The target is 7,8-dihydroneopterin aldolase, an enzyme of folate biosynthesis. The site is a mostly helical surface with adjoining loops, where charged and polar side chains mix with hydrophobic ones. The binder is an antibody Fv. All structures and binding effects described here are predictions, and none has been measured.

Target sequence: MTANDAIHVRGLRLWAHVGVLEQERRDGQWFSLDISLWTDLSSAAAADDLAGSMDYSLAIRSLQALAREIRCLTIEHFSDRVLDRLEQLYGAVPMRLTLSKCAAPVPGFDGVVAVERARHGAP

Starting design: VH: EVQLLESGGRLVQPGGSLTLSCAASGFTFSSYDMSWLRQAPGKGLEWVSGIFDDGRTKYYAASVKGRFTISRDNSKNTLYLQMNSLTADDTAVYYCAKVFEGYKTIYLFDYWGQGTLVTVSS VL: DIQMTQSPSTLSASVGDRVNITCRASQSIIKWLAWYQQKPGKAPKFLMYKASTLYTGVPSRFSGSGSGTEFTLTISSLQPDDFATYYCQHDYKTPLTFGQGTKVEIK

The two are predicted to dock like this:
């Protein structure tokens, strides 16, 4: 069975040049990323030891680097690259993310456009 | 043109200490993660240590953890490796490498320096 | 740690030959494998990543395939510039590790 414990990263703000519109790719825009990784936390809790837990700073820093470099049309593609990076960093653990375009350039729309993705059997 | 130039490699005795430096140019050094790798004479490549662009998050191979310290000075475009408690197993050419950001991995290296030789022998 | 094992250790070939180099991982690394080329006395050069994606400027005679635990680097028609040692490297979970290398020599 997959672990019931999780590490969450919420509200990671990323500036990226992603979008179907040329201005989005030229100028960039803010995205917000929420991530969940499911892993057993009991060893870290018992030992009071970061070595037994996932190092979330690695995810944050790596995804900030990804956002600076990526150039693509769709948030679906961007989300796939985020999942690829998390998989590279942490292995095939259950993971879920929500990637939101914070100010989509759609006239009259002030809501949020997001994709939710999962890998490796995330709940 | 990206250039990385390692220096400081020399002969040291077992148990000794040594600091390697890597001078970087031709790219915005402070925007890239960096790594040290090594290659023992006649042997394959081994990753040694990595450091994020802001100098705060650092990673080490198990074989050097606790003995080596990676650091960087972004104002001088310089990467460092402090090596303590050296043993014969640390004899190698040490390479400074720039992390490749193509498909968003911190462990691929698109530019390497020429290397500096560290020999640990009594 | 994930061990990477290359075969063969040494390969003799002639210009124009098709060569294959195999890399095996001790556990699945999905597709997170890179290849490097190293000539004697020189630093390694980055060839490809994600098992099959060529780095910029790498000739199209180089190709990669595989997933999971077994990967192959193929040179479709060996050129004089291709005699070198080739290393695979996983970039899946810390710590990253390299294969022991495959030396491609002139026959």
């Amino acid at each position: 069975m997959t672990a019931n414990d999780a590490i969450h990263v919420r509200g990671l703000r990323l500036w990226a040049h992603v979008g179907v519109l040329e201005q989005e790719r030229r100028d960039g825009q803010w995205f917000s990323l929420d991530i969940s990784l499911w892993t057993d936390l009991s060893s870290a809790a018992a030992a009071d030891d970061l070595a037994g837990s996932m190092d979330y700073s690695l995810a944050i820093r790596s995804l900030q680097a990804l956002a600076r470099e990526i150039r693509c049309l769709t948030i679906e593609h961007f989300s796939d690259r985020v999942l690829d990076r998390l998989e590279q960093l942490y292995g095939a653990v259950p993971m879920r993310l929500t990637l939101s375009k914070c100010a989509a350039p759609v006239p009259g729309f002030d809501g949020v456009v997001a994709v939710e993705r999962a890998r490796h059997g995330a709940p | 043109e990206v250039q990385l130039l390692e220096s400081g490699g020399r002969l040291v005795q077992p148990g000794g200490s040594l600091t390697l430096s890597c001078a970087a140019s031709g790219f915005t050094f402070s925007s890239y993660d960096m790594s040290w790798l090594r290659q023992a004479p006649g042997k394959g490549l081994e990753w040694v240590s990595g450091i994020f662009d802001d100098g705060r998050t650092k990673y080490y191979a198990a074989s050097v953890k606790g003995r080596f310290t990676i650091s960087r000075d972004n104002s001088k475009n310089t990467l460092y490796l402090q090596m303590n408690s050296l043993t014969a197993d640390d004899t190698a050419v040490y390479y400074c490498a720039k992390v490749f950001e193509g498909y968003k991995t911190i462990y691929l290296f698109d530019y390497w320096g020429q290397g500096t030789l560290v020999t640990v022998s009594s | 740690d994930i061990q990477m094992t290359q075969s063969p250790s040494t390969l003799s070939a002639s210009v124009g030959d098709r060569v294959n180099i195999t890399c095996r991982a001790s556990q699945s690394i999905i597709k997170w494998l890179a290849w490097y080329q190293q000539k004697p006395g020189k630093a390694p050069k980055f060839l490809m990543y994600k098992a099959s994606t060529l780095y910029t400027g790498v000739p199209s005679r180089f190709s990669g395939s595989g997933s999971g635990t077994e990967f192959t680097l193929t040179i479709s028609s060996l050129q004089p510039d291709d005699f070198a040692t080739y290393y695979c490297q996983h970039d899946y979970k810390t710590p990253l590790t390299f294969g022991q290398g495959t030396k491609v020599e002139i026959k």

Numbering runs sequentially along each chain. Binder residues are marked heavy or light, and unmarked residues belong to the target. The parent is the best design at each stage.

The first variant combines heavy G102Y with light Y55H, Y92G and T94M, and is predicted to bind far better than the start. In CDR-L3, light G92 gives up the tyrosine's contacts with E87, G91 and A92 for only glancing ones. Light M94, where threonine had no steady contact, rests against L89 and forms a backbone hydrogen bond with it. Light I30 gains A92 and H120, while heavy Y59 loses D55 and L58, and light K31 loses a salt bridge with D84. Neither heavy Y102 nor light H55 holds the target, so CDR-L3 is the likelier source of the gain, though no mutation is isolated here. All four carry forward.

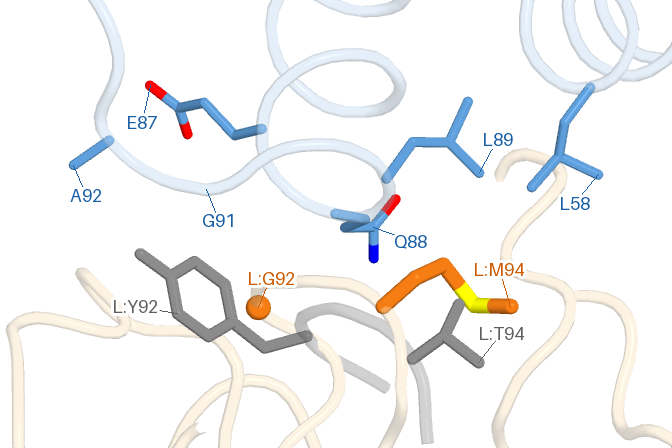
Light Y92G and T94M near E87, L89, G91 and A92, with old side chains gray, new ones orange and target residues blue. These views use one predicted model apiece and draw its polar contacts as dashes; the text counts only contacts that most of the models share.

With heavy K104D, heavy I106F and light D91N, the design scores above the parent. In CDR-H3, heavy position 104 surrenders a salt bridge with E69. Heavy F106 lies against S62, R85, Q88 and L89, whereas isoleucine only grazed L58, so the broader ring may fill this space better. Light N91 keeps the aspartate's hydrogen bond to Q88. The contributions cannot be separated, and all three mutations are kept.

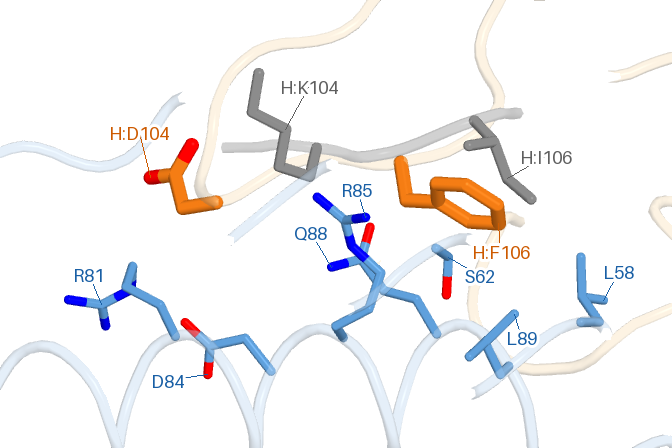
Heavy I106F and K104D among S62, R81, R85, Q88 and L89.

Heavy Y59F, in CDR-H2, is predicted to bind better and joins the parent. Either ring sits against L58, and the parent's hydroxyl has no hydrogen bond to the target, so removing it may suit this hydrophobic spot. Elsewhere, the heavy T105 backbone gains a hydrogen bond to R85, while heavy F106 loses S62 and light N91 loses its bond to Q88.

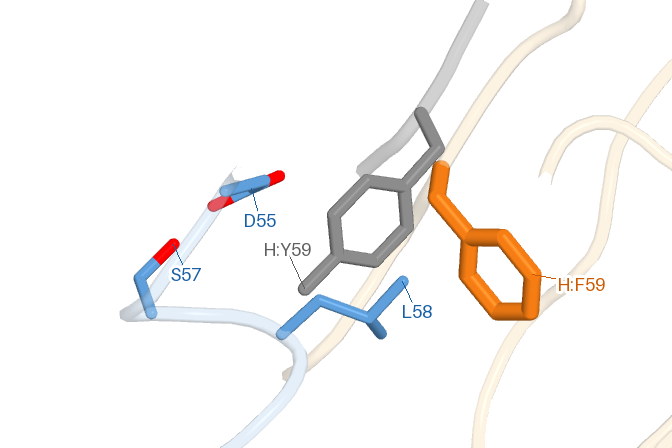
Heavy Y59F beside D55, S57 and L58.

A variant carrying heavy Y103I, D104S and T105I with light N91H scores far below the parent. It has no reliable bound structure, so only the old contacts offer clues. Heavy Y103 nestles against L66, I70 and R81 and hydrogen-bonds to H77, a mixed role that isoleucine probably cannot fill. The other mutations may also contribute.

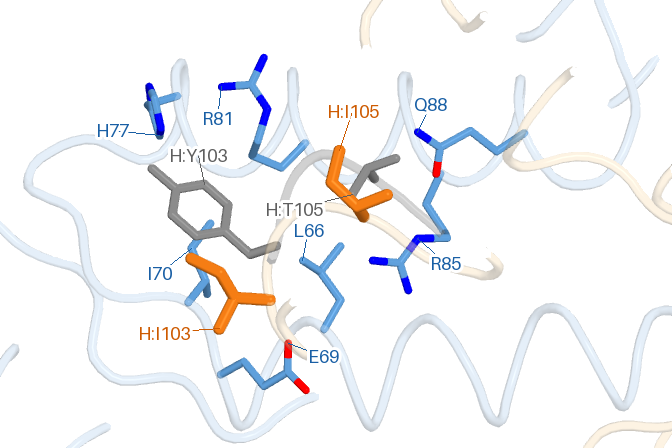
Heavy Y103I and T105I, laid onto the parent's pose, near L66, I70, H77, R81 and R85.

Heavy D104N, heavy F106I and light G92Y together are predicted to be very damaging. Again the complex cannot be placed with confidence. The set removes the ring lying on R85, Q88 and L89 and adds bulk where the light backbone meets G91, and either change could disturb the fit.

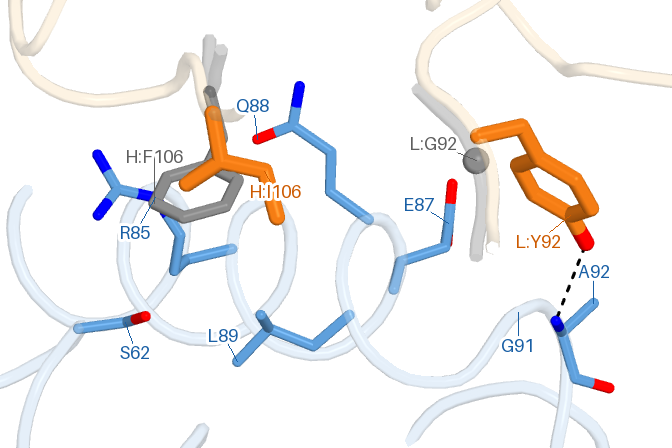
Heavy F106I and light G92Y with R85, Q88, L89 and G91.

Light G92N alone is predicted to bind worse. The backbone hydrogen bond with G91 survives and light N91 regains its bond to Q88, but light M94 no longer packs against L89. Adding a side chain here may shift the loop enough to loosen that contact.

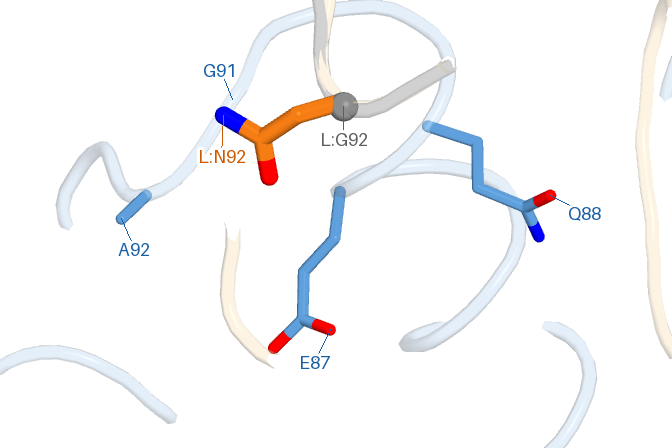
Light G92N beside E87, Q88, G91 and A92.

Heavy D104L scores far below the parent. Leucine leans on Q88 in place of the backbone hydrogen bond. Heavy T105 also loses its bond to R85, heavy Y103 leaves I70 and heavy T57 leaves R61, although heavy F106 gains L58. These scattered losses suggest that aspartate supports the shape of CDR-H3.

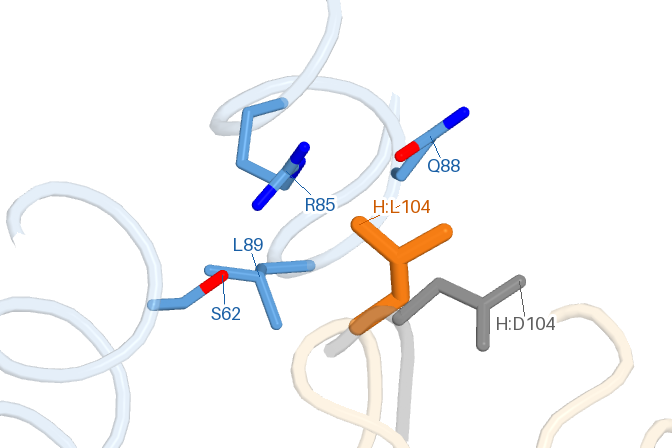
Heavy D104L, with the parent laid onto the new pose, near R85, Q88 and L89.

Combining heavy F52N and F106N with light W32D and K93Q gives a variant predicted to bind far worse. No dependable pose emerges. In the parent, heavy F52 covers L58, R61 and S62, and light W32 lies on D84 and Q88 while hydrogen-bonding to E87. Replacing three aromatics with small polar residues probably strips away much of the packing, and light D32 would face acidic neighbours.

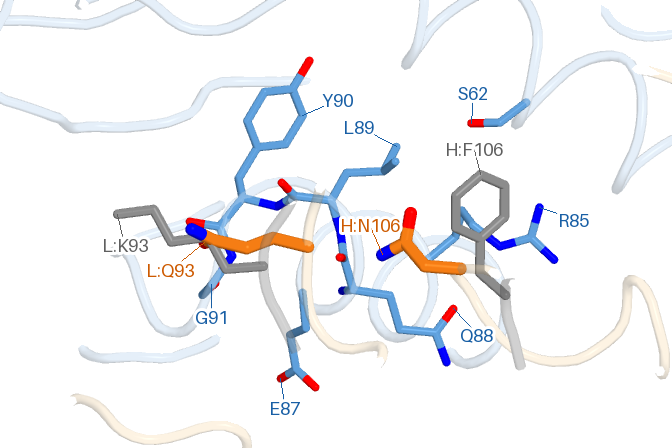
Heavy F106N and light K93Q, laid onto the parent's pose, near R85, Q88, L89 and Y90.

Light S28I, in CDR-L1, is predicted to be tolerated, scoring about level with the parent. Serine and isoleucine both just brush A92, so the extra hydrophobic surface apparently finds little to cover. The parent keeps serine.

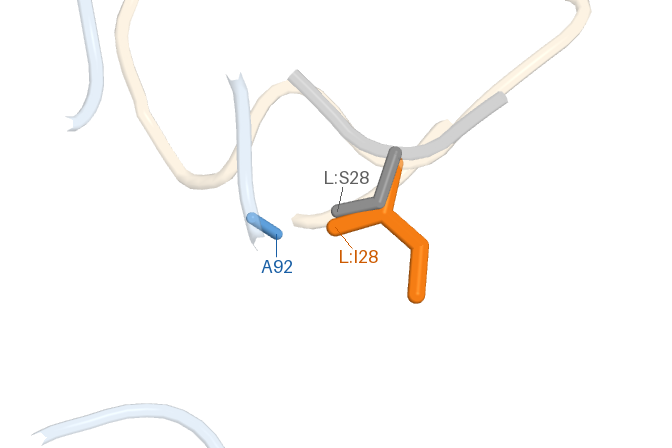
Light S28I next to A92.

Heavy D104E, T105S and F106L with light S28A score far below the parent. Heavy E104 retains the backbone bond to Q88, but heavy S105 loses the one to R85. Heavy L106 still meets R85 and L89 and trades packing on Q88 for a backbone bond, while light A28 has no steady contact. Though conservative, the mutations together may unsettle a closely fitted CDR-H3.

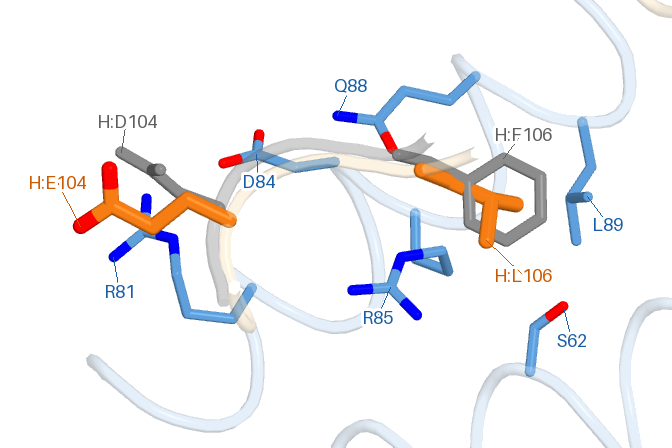
Heavy F106L and D104E among R81, D84, R85, Q88 and L89.

Light I30Y is predicted to be strongly damaging. Isoleucine fits against E87, A92 and H120, whereas tyrosine only skims E87. The ring is probably the wrong size or shape for that space.

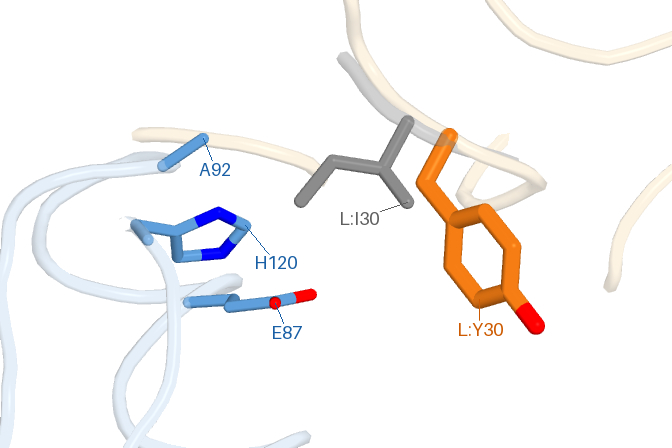
Light I30Y with E87, A92 and H120.

At the same position, light I30T scores below the parent. Threonine makes a hydrogen bond to E87 but gives up the isoleucine's packing, and heavy T57 loses R61. The polar contact seems not to repay the lost hydrophobic fit.

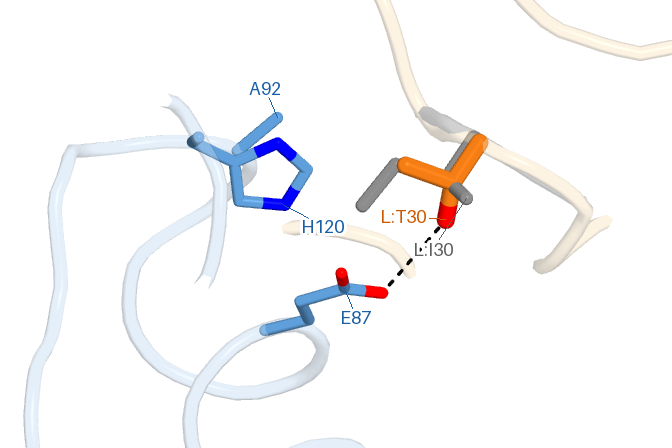
Light I30T with E87, A92 and H120.

The variant with heavy F59Y, Y102N and D104G is predicted to bind far worse. Heavy Y59 still covers L58, and heavy position 102 is marginal before and after. The backbone bonds from heavy positions 104 and 105 to Q88 and R85 both vanish, as does the heavy T57 contact with R61. The resemblance to heavy D104L points to the missing aspartate without proving it responsible.

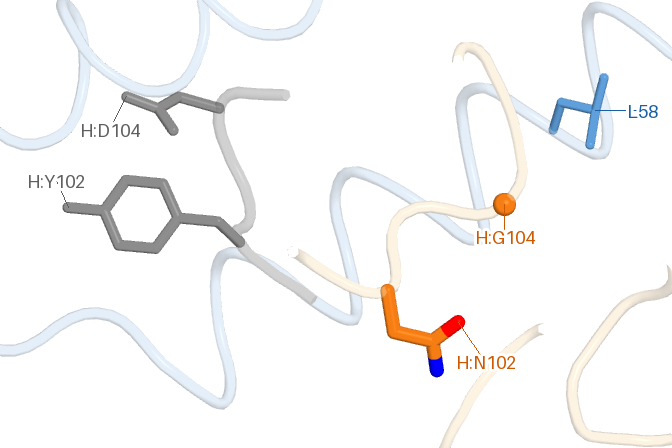
Heavy D104G and Y102N, with the parent laid onto the new pose and L58 drawn.

Heavy Y103P and T105A, joined by light N91Y and G92Y, score far below the parent. The bound arrangement is too uncertain to interpret. Proline removes the heavy Y103 ring and constrains the backbone, while two tyrosines may crowd CDR-L3.

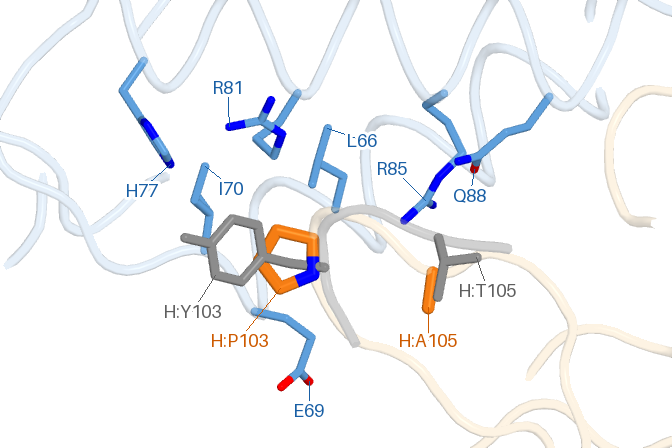
Heavy Y103P and T105A near L66, I70, H77, R81 and R85.

Light G92Y by itself is predicted to bind far worse. The restored tyrosine packs against G91 and bonds to the A92 backbone, but the backbone pairing with G91 is lost. Light I30 also leaves A92, heavy F52 leaves S62 and heavy T57 leaves R61. Together with the milder penalty for asparagine, this suggests that bulk here changes how the whole Fv sits.

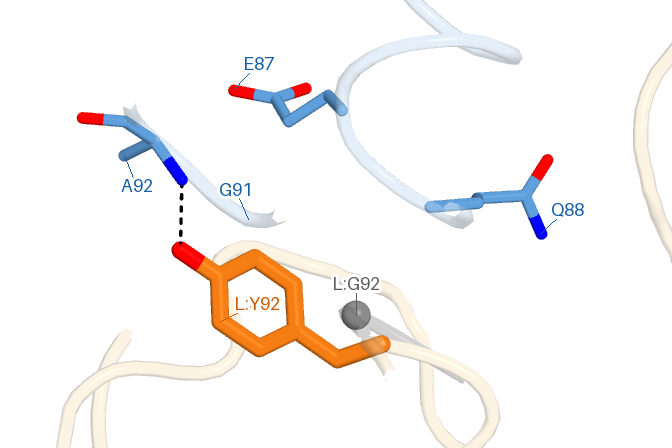
Light G92Y beside E87, Q88, G91 and A92.

The best design is the third variant, carrying heavy Y59F, G102Y, K104D and I106F with light Y55H, D91N, Y92G and T94M. It is predicted to bind far better than the start, and its interface is modelled with confidence.

Final design: VH: EVQLLESGGRLVQPGGSLTLSCAASGFTFSSYDMSWLRQAPGKGLEWVSGIFDDGRTKFYAASVKGRFTISRDNSKNTLYLQMNSLTADDTAVYYCAKVFEYYDTFYLFDYWGQGTLVTVSS VL: DIQMTQSPSTLSASVGDRVNITCRASQSIIKWLAWYQQKPGKAPKFLMYKASTLHTGVPSRFSGSGSGTEFTLTISSLQPDDFATYYCQHNGKMPLTFGQGTKVEIK

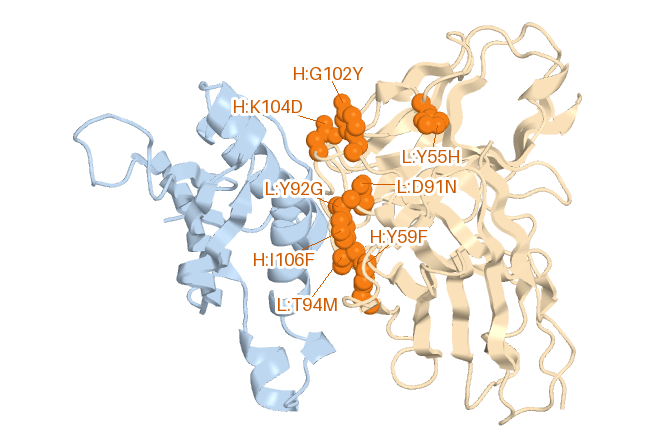
The final complex, with the target pale blue, the binder pale orange and side chains that differ from the start as orange spheres.

The predictions favor aromatic side chains over the target's helices: heavy F52 and F59 at L58, heavy Y103 among L66, I70, H77 and R81, heavy F106 on R85, Q88 and L89, and light W32 at D84, E87 and Q88. Of these, only heavy position 59 is tested alone, and it prefers phenylalanine to tyrosine. Aliphatic contacts complete the fit, with light I30 against A92 and H120 and light M94 on L89.

They also favor keeping the backbone hydrogen bonds from CDR-H3 to R85 and Q88, and from CDR-L3 to Q88, L89 and G91. Aspartate at heavy 104 and glycine at light 92 appear to support these best among the residues tried. The changes to avoid are bulk at light 92, a large ring or small polar residue at light 30, replacement of heavy D104, and sets of mutations that remove interface aromatics.